The chemical problem at this site is how to cover exposed loop leucines while accommodating the lysines and arginines around them, which favor water or polar partners. The target was a DUF1499 domain-containing protein from Bacillaceae, and the binder was an 87-residue helical minibinder. All structures and effects on binding described here were computed, and none was measured.

Target sequence: MSKSYHGVKDGQLAECPNSPNCVSTQTEKSDKQMQPLPFTGDLAETRRRLKQILNDMDRTSIEMETDTYIHAIVTTKLLRFKDDIEFYLDEQEGLVHFRSASRVGYSDLGVNRKRMENISELYQRRNEEEKA

Starting binder: DEKEKERIKKLQEIASLYVKAHSLAEEEDDYEEALRIAQKAFQMIIDFLEENKDMSPEIRKSANIAYTIIEMFVKAAEKKIAERRAQ

Modelled complex:
């Protein structure tokens, strides 16, 4: 049962739909599952790092943020698809959960997964470079 | 069955080429290399559809969607290249 919303309800990002255009750290659908990221420092520092990555990405706009949640929209360059990226920062577990999904189309051919893989790599690289 | 497993692997290979082309356009503004790779992926999906007329409905749906997206990308990349050369 897919619960369509943006944001966090009871510690959960929305479930992914059946269509192959969504990945999440909190989905029950194994083919869409990705691993959450660890915090870097405290909540505020972790949020700051994620915002830095998002602000460096072309055609990416942060639409909403709270202490524990960030919602951004990416517009792809050539096809102009809009993808929603959401982060939920779970302070109790020290984990960053995320969801990335296309607004239209049935399939993204793997673009949402690749994007989140790239963001995860940049996030982990910045942690290693902290206090050089 | 083994035939359908090979078809799934082939579609995954085609999708991987598309993702590479997408990344080249998004991250490097390398529309010419993106186009070259997307054209390869497009030819592969065309060949796949012609060689596998008995594929399951699920695989056919995936293949048709890939065809549409890759075709759109090729046309958009061609347009972008033409626009830059007209500057």
């Amino acid at each position: 049962m897919s619960k369509s919303y943006h944001g966090v309800k009871d510690g959960q990002l929305a479930e992914c739909p059946n269509s192959p255009n969504c990945v999440s750290t909190q989905t029950e659908k194994s083919d869409k599952q990705m691993q959450p990221l660890p915090f870097t420092g405290d909540l505020a520092e972790t949020r700051r790092r994620l915002k830095q990555i998002l602000n460096d990405m072309d055609r990416t706009s942060i639409e909403m943020e709270t202490d524990t949640y960030i919602h951004a929209i990416v517009t792809t360059k050539l096809l102009r698809f809009k993808d929603d990226i959401e982060f939920y920062l779970d302070e109790q577990e020290g984990l960053v959960h995320f969801r990335s999904a296309s607004r239209v189309g049935y399939s993204d051919l793997g673009v949402n997964r690749k994007r989140m893989e790239n963001i995860s790599e940049l996030y982990q690289r910045r942690n290693e470079e902290e206090k050089a | 069955d083994e035939k359908e497993k090979e078809r799934i692997k082939k579609l995954q290979e085609i999708a991987s080429l598309y993702v590479k082309a997408h990344s080249l356009a998004e991250e490097e503004d390398d529309y010419e290399e993106a186009l070259r790779i997307a054209q390869k992926a497009f030819q592969m999906i065309i060949d796949f559809l012609e060689e596998n007329k008995d594929m399951s409905p699920e695989i056919r749906k995936s293949a048709n969607i890939a065809y549409t997206i890759i075709e759109m990308f090729v046309k958009a990349a061609e347009k972008k290249i033409a626009e830059r050369r007209a500057q």

In the starting model, the binder's Tyr18, Ile69 and Ile70 gathered around target Leu109, while its Ala25, Tyr31, Phe73, Ala76 and Lys80 surrounded target Leu78. Binder Glu26 and Asp29 formed salt bridges with target Arg59 and Lys77, respectively. Each variant was made from the best design so far, called the template.

Variant A15V/V19L/F73M had far lower predicted affinity than the template. On helix 1, Ala15 had grazed target Leu109 and Val19 had rested against target Gly110 and Lys114; on helix 3, Phe73 had met target Leu78. The variant could not be placed reliably, so there were no new contacts to explain the loss.

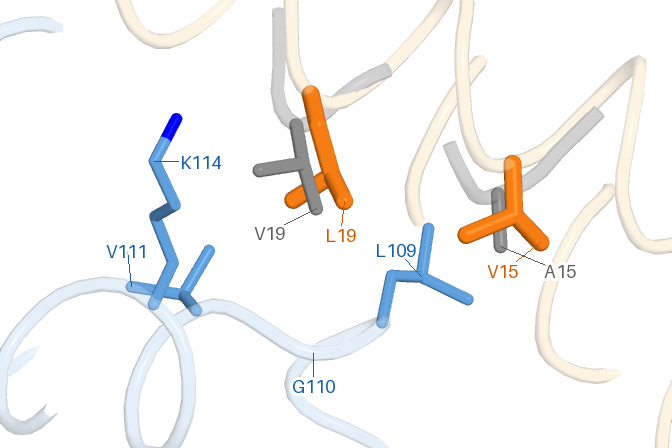
V19L and A15V near target Leu109, Gly110, Val111 and Lys114, with old side chains gray, new ones orange and target residues blue. Dashes in these pictures mark polar contacts in a single prediction; the text follows the consensus of the predictions, so the two can differ.

E26G/A76M appeared to compromise predicted binding severely. Glu26, on helix 1, had paired with target Arg59 and hydrogen-bonded to the backbone of target Lys77, whereas glycine held no lasting contact. The binder docked differently, with position 76 on helix 3 leaving target Leu78 for Tyr106. Either the missing carboxylate or the added bulk could have been responsible.

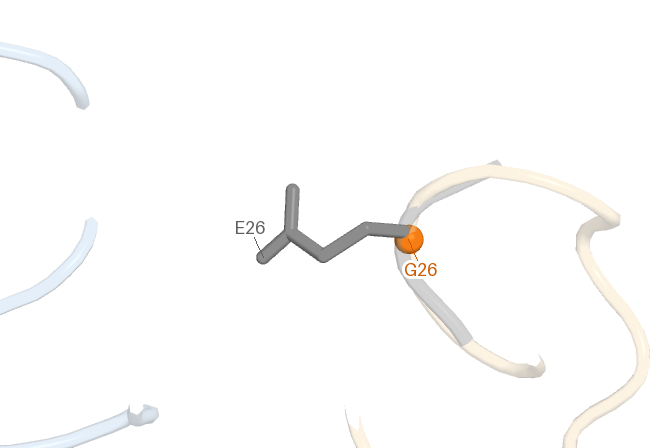
E26G with the two binders superposed and no target residue near enough to draw.

Introduced into this binder, A15L/S23L was a setback for modelled binding. Both helix 1 leucines found partners: Leu15 lay more fully against target Leu109, and Leu23 reached target Lys114 where serine had made no stable contact. The added packing does not explain the decline.

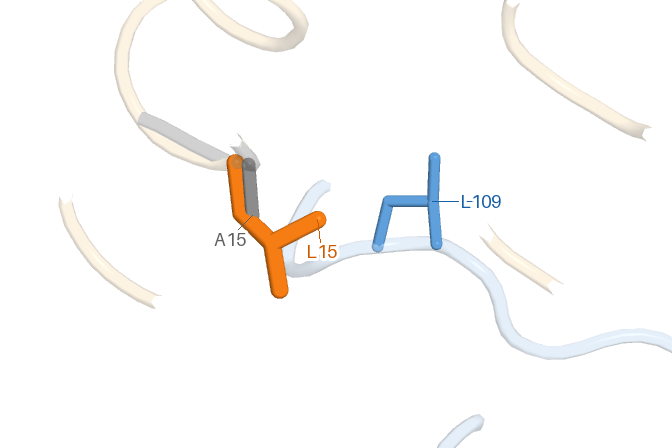
A15L beside target Leu109.

With A15L/H22W/S23E, predicted affinity decreased relative to the template. Leu15 again met target Leu109, and Glu23 gained a hydrogen bond to target Asn118. Also on helix 1, Trp22 kept histidine's contact with target Val111 but exchanged Thr76 for Lys114. Since this variant and the previous one shared Leu15, the smaller alanine may fit better, though neither isolated that mutation.

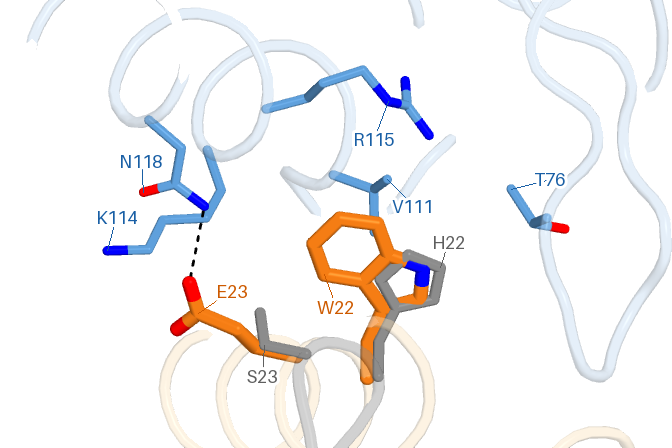
H22W and S23E with target Thr76, Val111, Lys114, Arg115 and Asn118.

H22Y/E26F appeared to weaken computed binding greatly. The binder shifted, so that position 22 left target Thr76 and Val111 for Val104 and Gly105, and Phe26 lay against target Tyr106. A phenyl ring can supply neither the salt bridge nor the hydrogen bond of Glu26, which plausibly contributed.

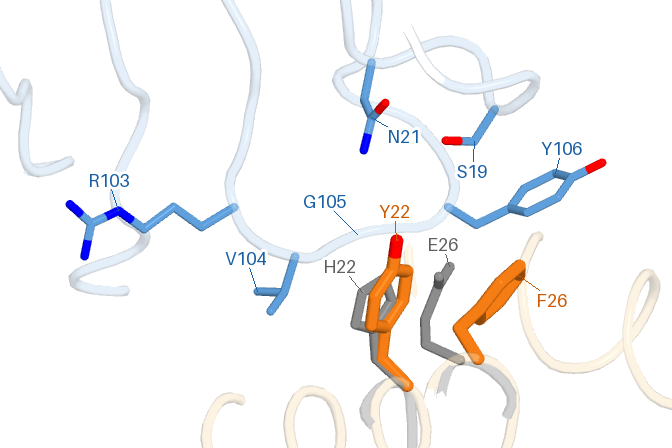
E26F and H22Y on superposed binders, near target Arg103, Val104, Gly105 and Tyr106.

V19L/F73H/A77L was a large setback for predicted binding. In another altered arrangement, position 19 moved from target Gly110 and Lys114 to Phe81 and Val104, and position 73 from target Leu78 to Tyr106. Binder Leu77, on helix 3, lost even alanine's light touch on target Leu78. The fit around that leucine may have been disrupted, but no single mutation can be blamed.

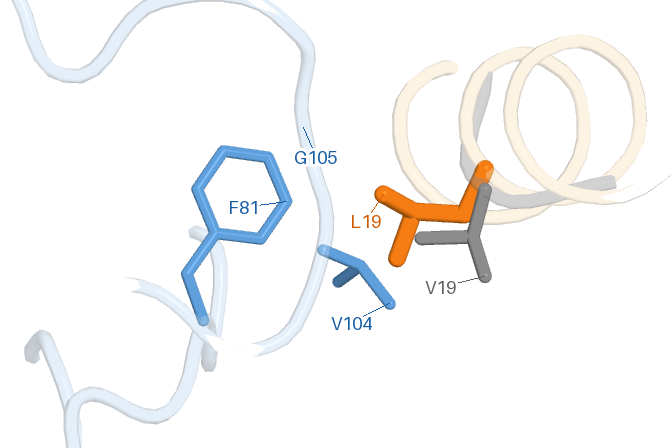
V19L on superposed binders, with target Phe81, Val104 and Gly105.

Variant E26Q/M72R lowered the expected affinity. The docking changed, leaving Gln26 without a steady partner, while Arg72 on helix 3 traded methionine's packing against target Leu79 for a hydrogen bond to Ser107. Glutamine is about the size of glutamate, hinting that charge matters at position 26, although the lost hydrophobic contact could also account for the result.

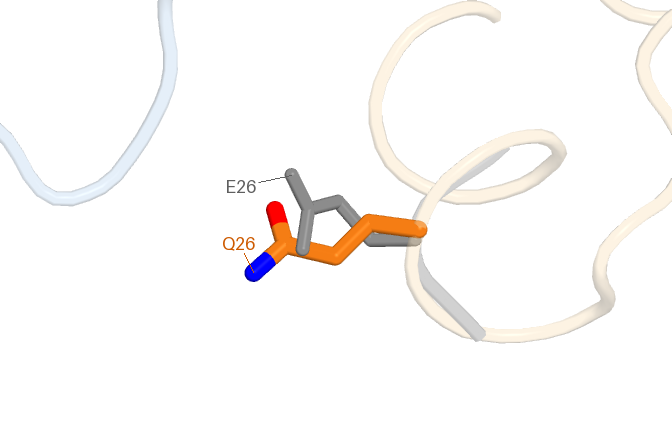
E26Q with the binders overlaid and no target residue within drawing range.

Y18F/E26D/F73L appeared to compromise modelled binding. Phe18 still lay against target Leu109, and Leu73 against target Leu78. Asp26 kept the salt bridge to target Arg59 and hydrogen-bonded to the target backbone at Lys77 and Leu78. Binder Ile69 picked up target Tyr106, while binder Tyr31 stopped packing against target Lys77. These modest changes offered no clear cause.

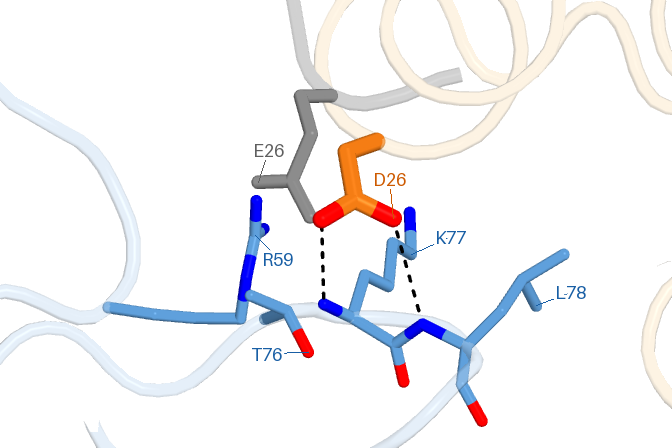
E26D among target Arg59, Thr76, Lys77 and Leu78.

Introduced together, E26S/E27F was a major setback in the prediction. It removed two neighboring helix 1 carboxylates, one paired with target Arg59 and the other hydrogen-bonded to target Asn118. No trustworthy complex emerged, consistent with this basic surface favoring an acidic partner.

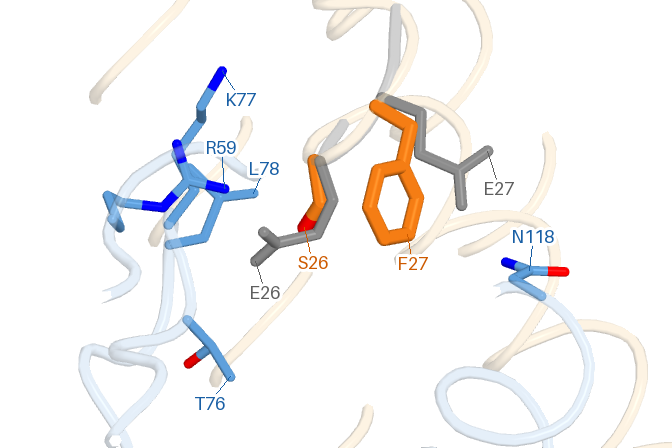
E26S and E27F overlaid on the template complex, near target Arg59, Thr76, Lys77, Leu78 and Asn118.

F73L alone sharply decreased predicted affinity. Phe73 had leaned on target Leu78, and with leucine there the binder had no well-defined placement. Hydrophobicity alone therefore seemed insufficient, perhaps because a ring offers a broader face. Leu73 had kept that contact alongside Y18F/E26D, however, so the severity apparently depended on the rest of the interface.

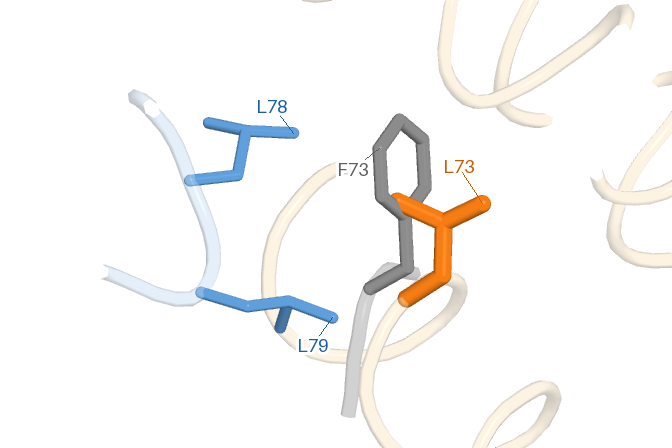
F73L next to target Leu78 and Leu79.

E26D alone appeared to boost predicted binding, and this variant became the template. Aspartate preserved the salt bridge to target Arg59 and the hydrogen bond to the target's Lys77 backbone. It gave up packing against target Thr76, but its own backbone now hydrogen-bonded to Arg59. Carrying the same charge on a shorter side chain probably let the helix sit more snugly. This also suggested that the earlier Y18F/E26D/F73L had suffered from its other mutations.

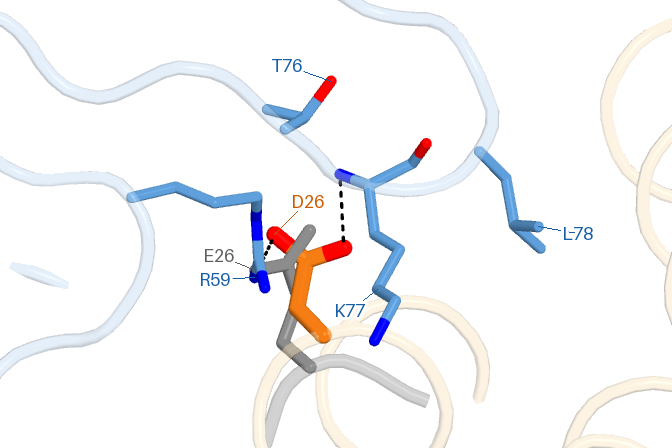
E26D facing target Arg59, Thr76, Lys77 and Leu78.

Introduced into that template, E27Y/F73Y was an improvement for modelled binding and was carried forward. Tyr73 kept an aromatic ring against target Leu78 and Leu79, as Phe73 had in the template. Glu27 had by then only brushed target Asn118, and Tyr27 merely skimmed it and target Arg115. Elsewhere, binder Tyr18 gained contact with target Val111, and binder Lys61 with target Tyr106. The benefit may reflect a general settling, and cannot be assigned to either tyrosine mutation.

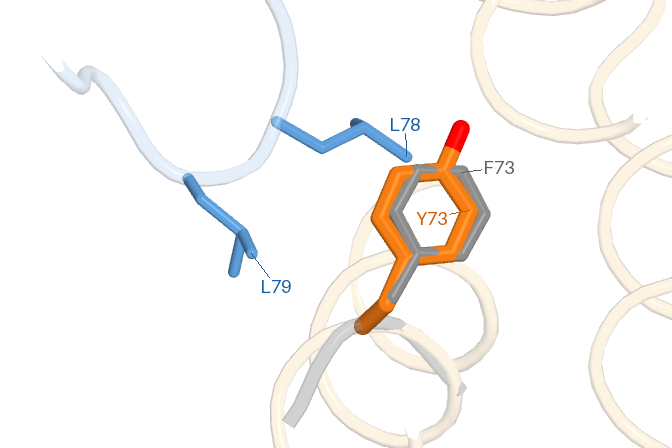
F73Y next to target Leu78 and Leu79.

Variant Y31I/I69L/A76S had much lower computed affinity than the template. Tyr31, on helix 2, had engaged target Lys77 and Leu78, but Ile31 held nothing in the reoriented complex. Leu69 retained target Leu109 and added Phe81, while position 76 left target Leu78 and only grazed Tyr106. Altering two neighbors of Leu78 at once may have loosened the hold on that loop.

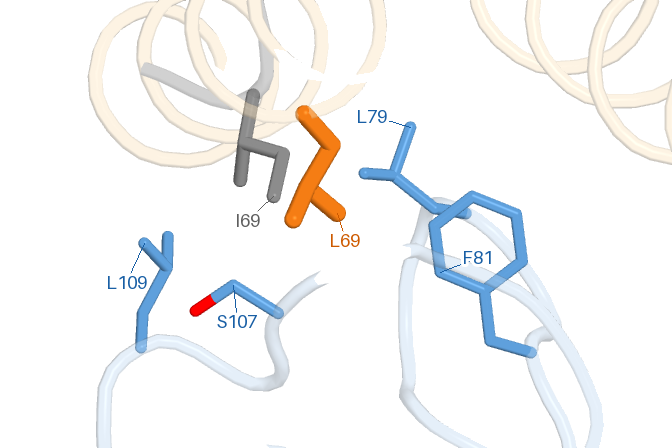
I69L with target Leu79, Phe81, Ser107 and Leu109.

Y18L/A76V/K80N appeared to damage predicted binding badly. Binder Tyr18 had covered target Leu109 and Val111, and binder Ala76 and Lys80 had flanked target Leu78. Both hydrophobic patches were thus altered together, and the resulting model was too uncertain to show which mattered.

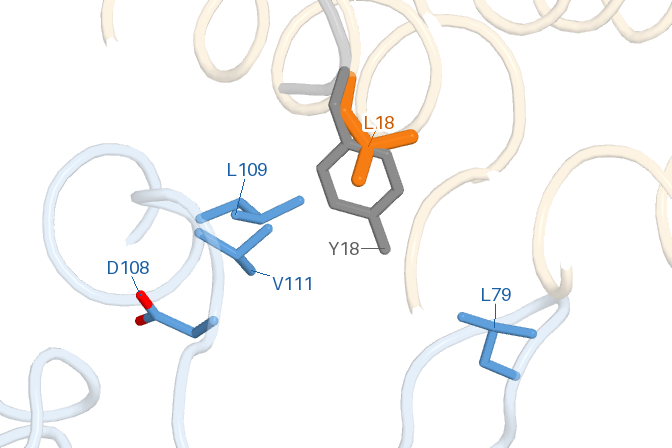
Y18L overlaid on the template complex, near target Leu79, Asp108, Leu109 and Val111.

S23D/Y27L/Y31L was an improvement for predicted binding and became the template. Ser23 had scarcely reached target Lys114, whereas Asp23 formed a salt bridge with it and a hydrogen bond to target Asn118. Leu27 stayed peripheral, and Leu31 lost tyrosine's hydrogen bond to target Lys77 along with most of its packing. Binder Ala25 regained a backbone hydrogen bond to that lysine but released target Leu78, binder His22 released target Thr76, and binder Arg84 came close to the like-charged target Lys77. The new salt bridge is the likeliest compensation for these costs, though S23D was not tested alone.

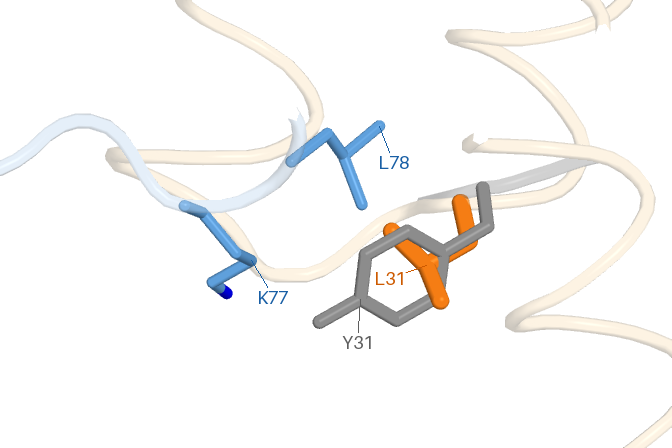
Y31L beside target Lys77 and Leu78.

With D29N/A66D/I69V, expected affinity fell relative to the template. In the binder's loop, Asn29 reduced the salt bridge with target Lys77 to a hydrogen bond. On helix 3, Asp66 pressed against target Leu109, which alanine had only grazed, and Val69 kept that leucine while exchanging target Ser107 for Tyr106. Losing an ion pair and setting a charge beside a hydrophobic side chain are both plausible costs.

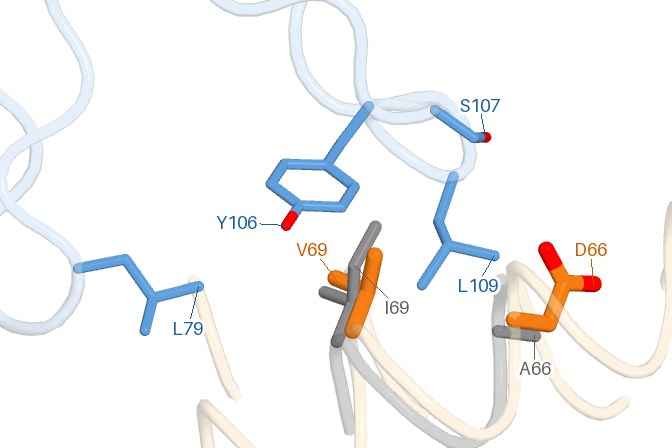
I69V and A66D with target Leu79, Tyr106, Ser107 and Leu109.

Y73I/A77I appeared to compromise modelled binding heavily. Binder Tyr73 had spanned target Leu78 and Leu79, with binder Ala77 just touching Leu78, and the variant gave no dependable docking. Loss of the ring would fit the F73L result, although crowding at position 77 could also have contributed.

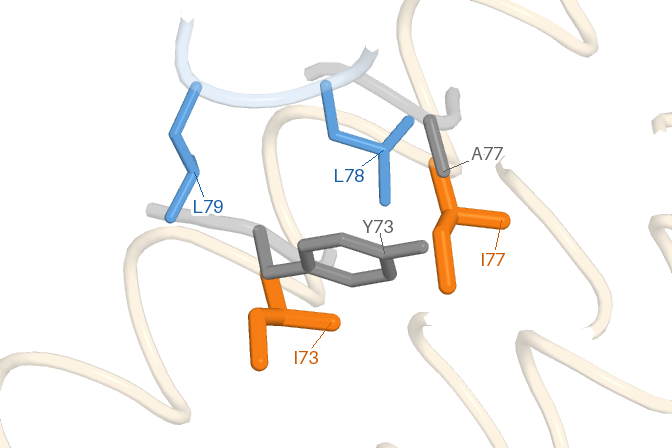
Y73I and A77I near target Leu78 and Leu79.

The best design overall carried S23D/E26D/E27L/Y31L/F73Y relative to the start. Its interface was modelled with confidence, and it was predicted to bind far better than the starting binder.

Final binder: DEKEKERIKKLQEIASLYVKAHDLADLEDDLEEALRIAQKAFQMIIDFLEENKDMSPEIRKSANIAYTIIEMYVKAAEKKIAERRAQ

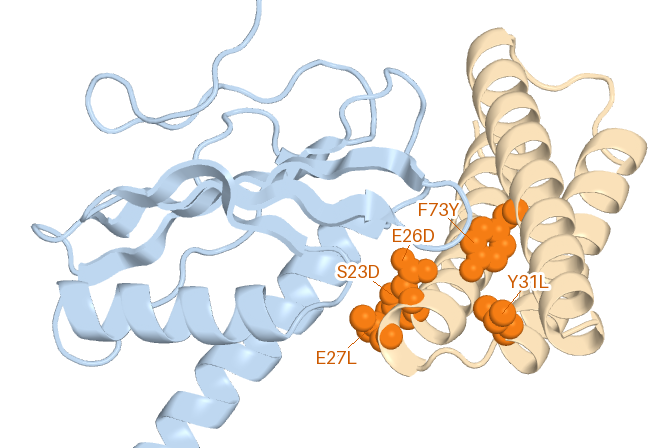
The whole final complex, with the target pale blue, the binder pale orange and side chains that differ from the start as orange spheres.

For this target, the predictions favor hydrophobic packing bordered by well-placed acids. Target Leu78 and Leu79 are best met by an aromatic ring at binder position 73, supported by Met72, Ala76 and Lys80. The target stretch from Leu109 to Val111 is covered by the binder's Ala15, Tyr18, Val19, His22, Ile69 and Ile70. Around these patches, aspartates at binder positions 23, 26 and 29 pair with target Lys114, Arg59 and Lys77, respectively. Binder positions 27 and 31 tolerated leucine and made little contact in the end.

The firmest preferences, each backed by a single mutation, are aspartate over glutamate at 26 and phenylalanine over leucine at 73. More tentatively, the predictions argue against neutralizing 26 or 29, putting charges at 66 or 72 beside the target's leucines, and enlarging 15, 19, 22, 76 or 77. Added contact alone was no guarantee of better predicted binding.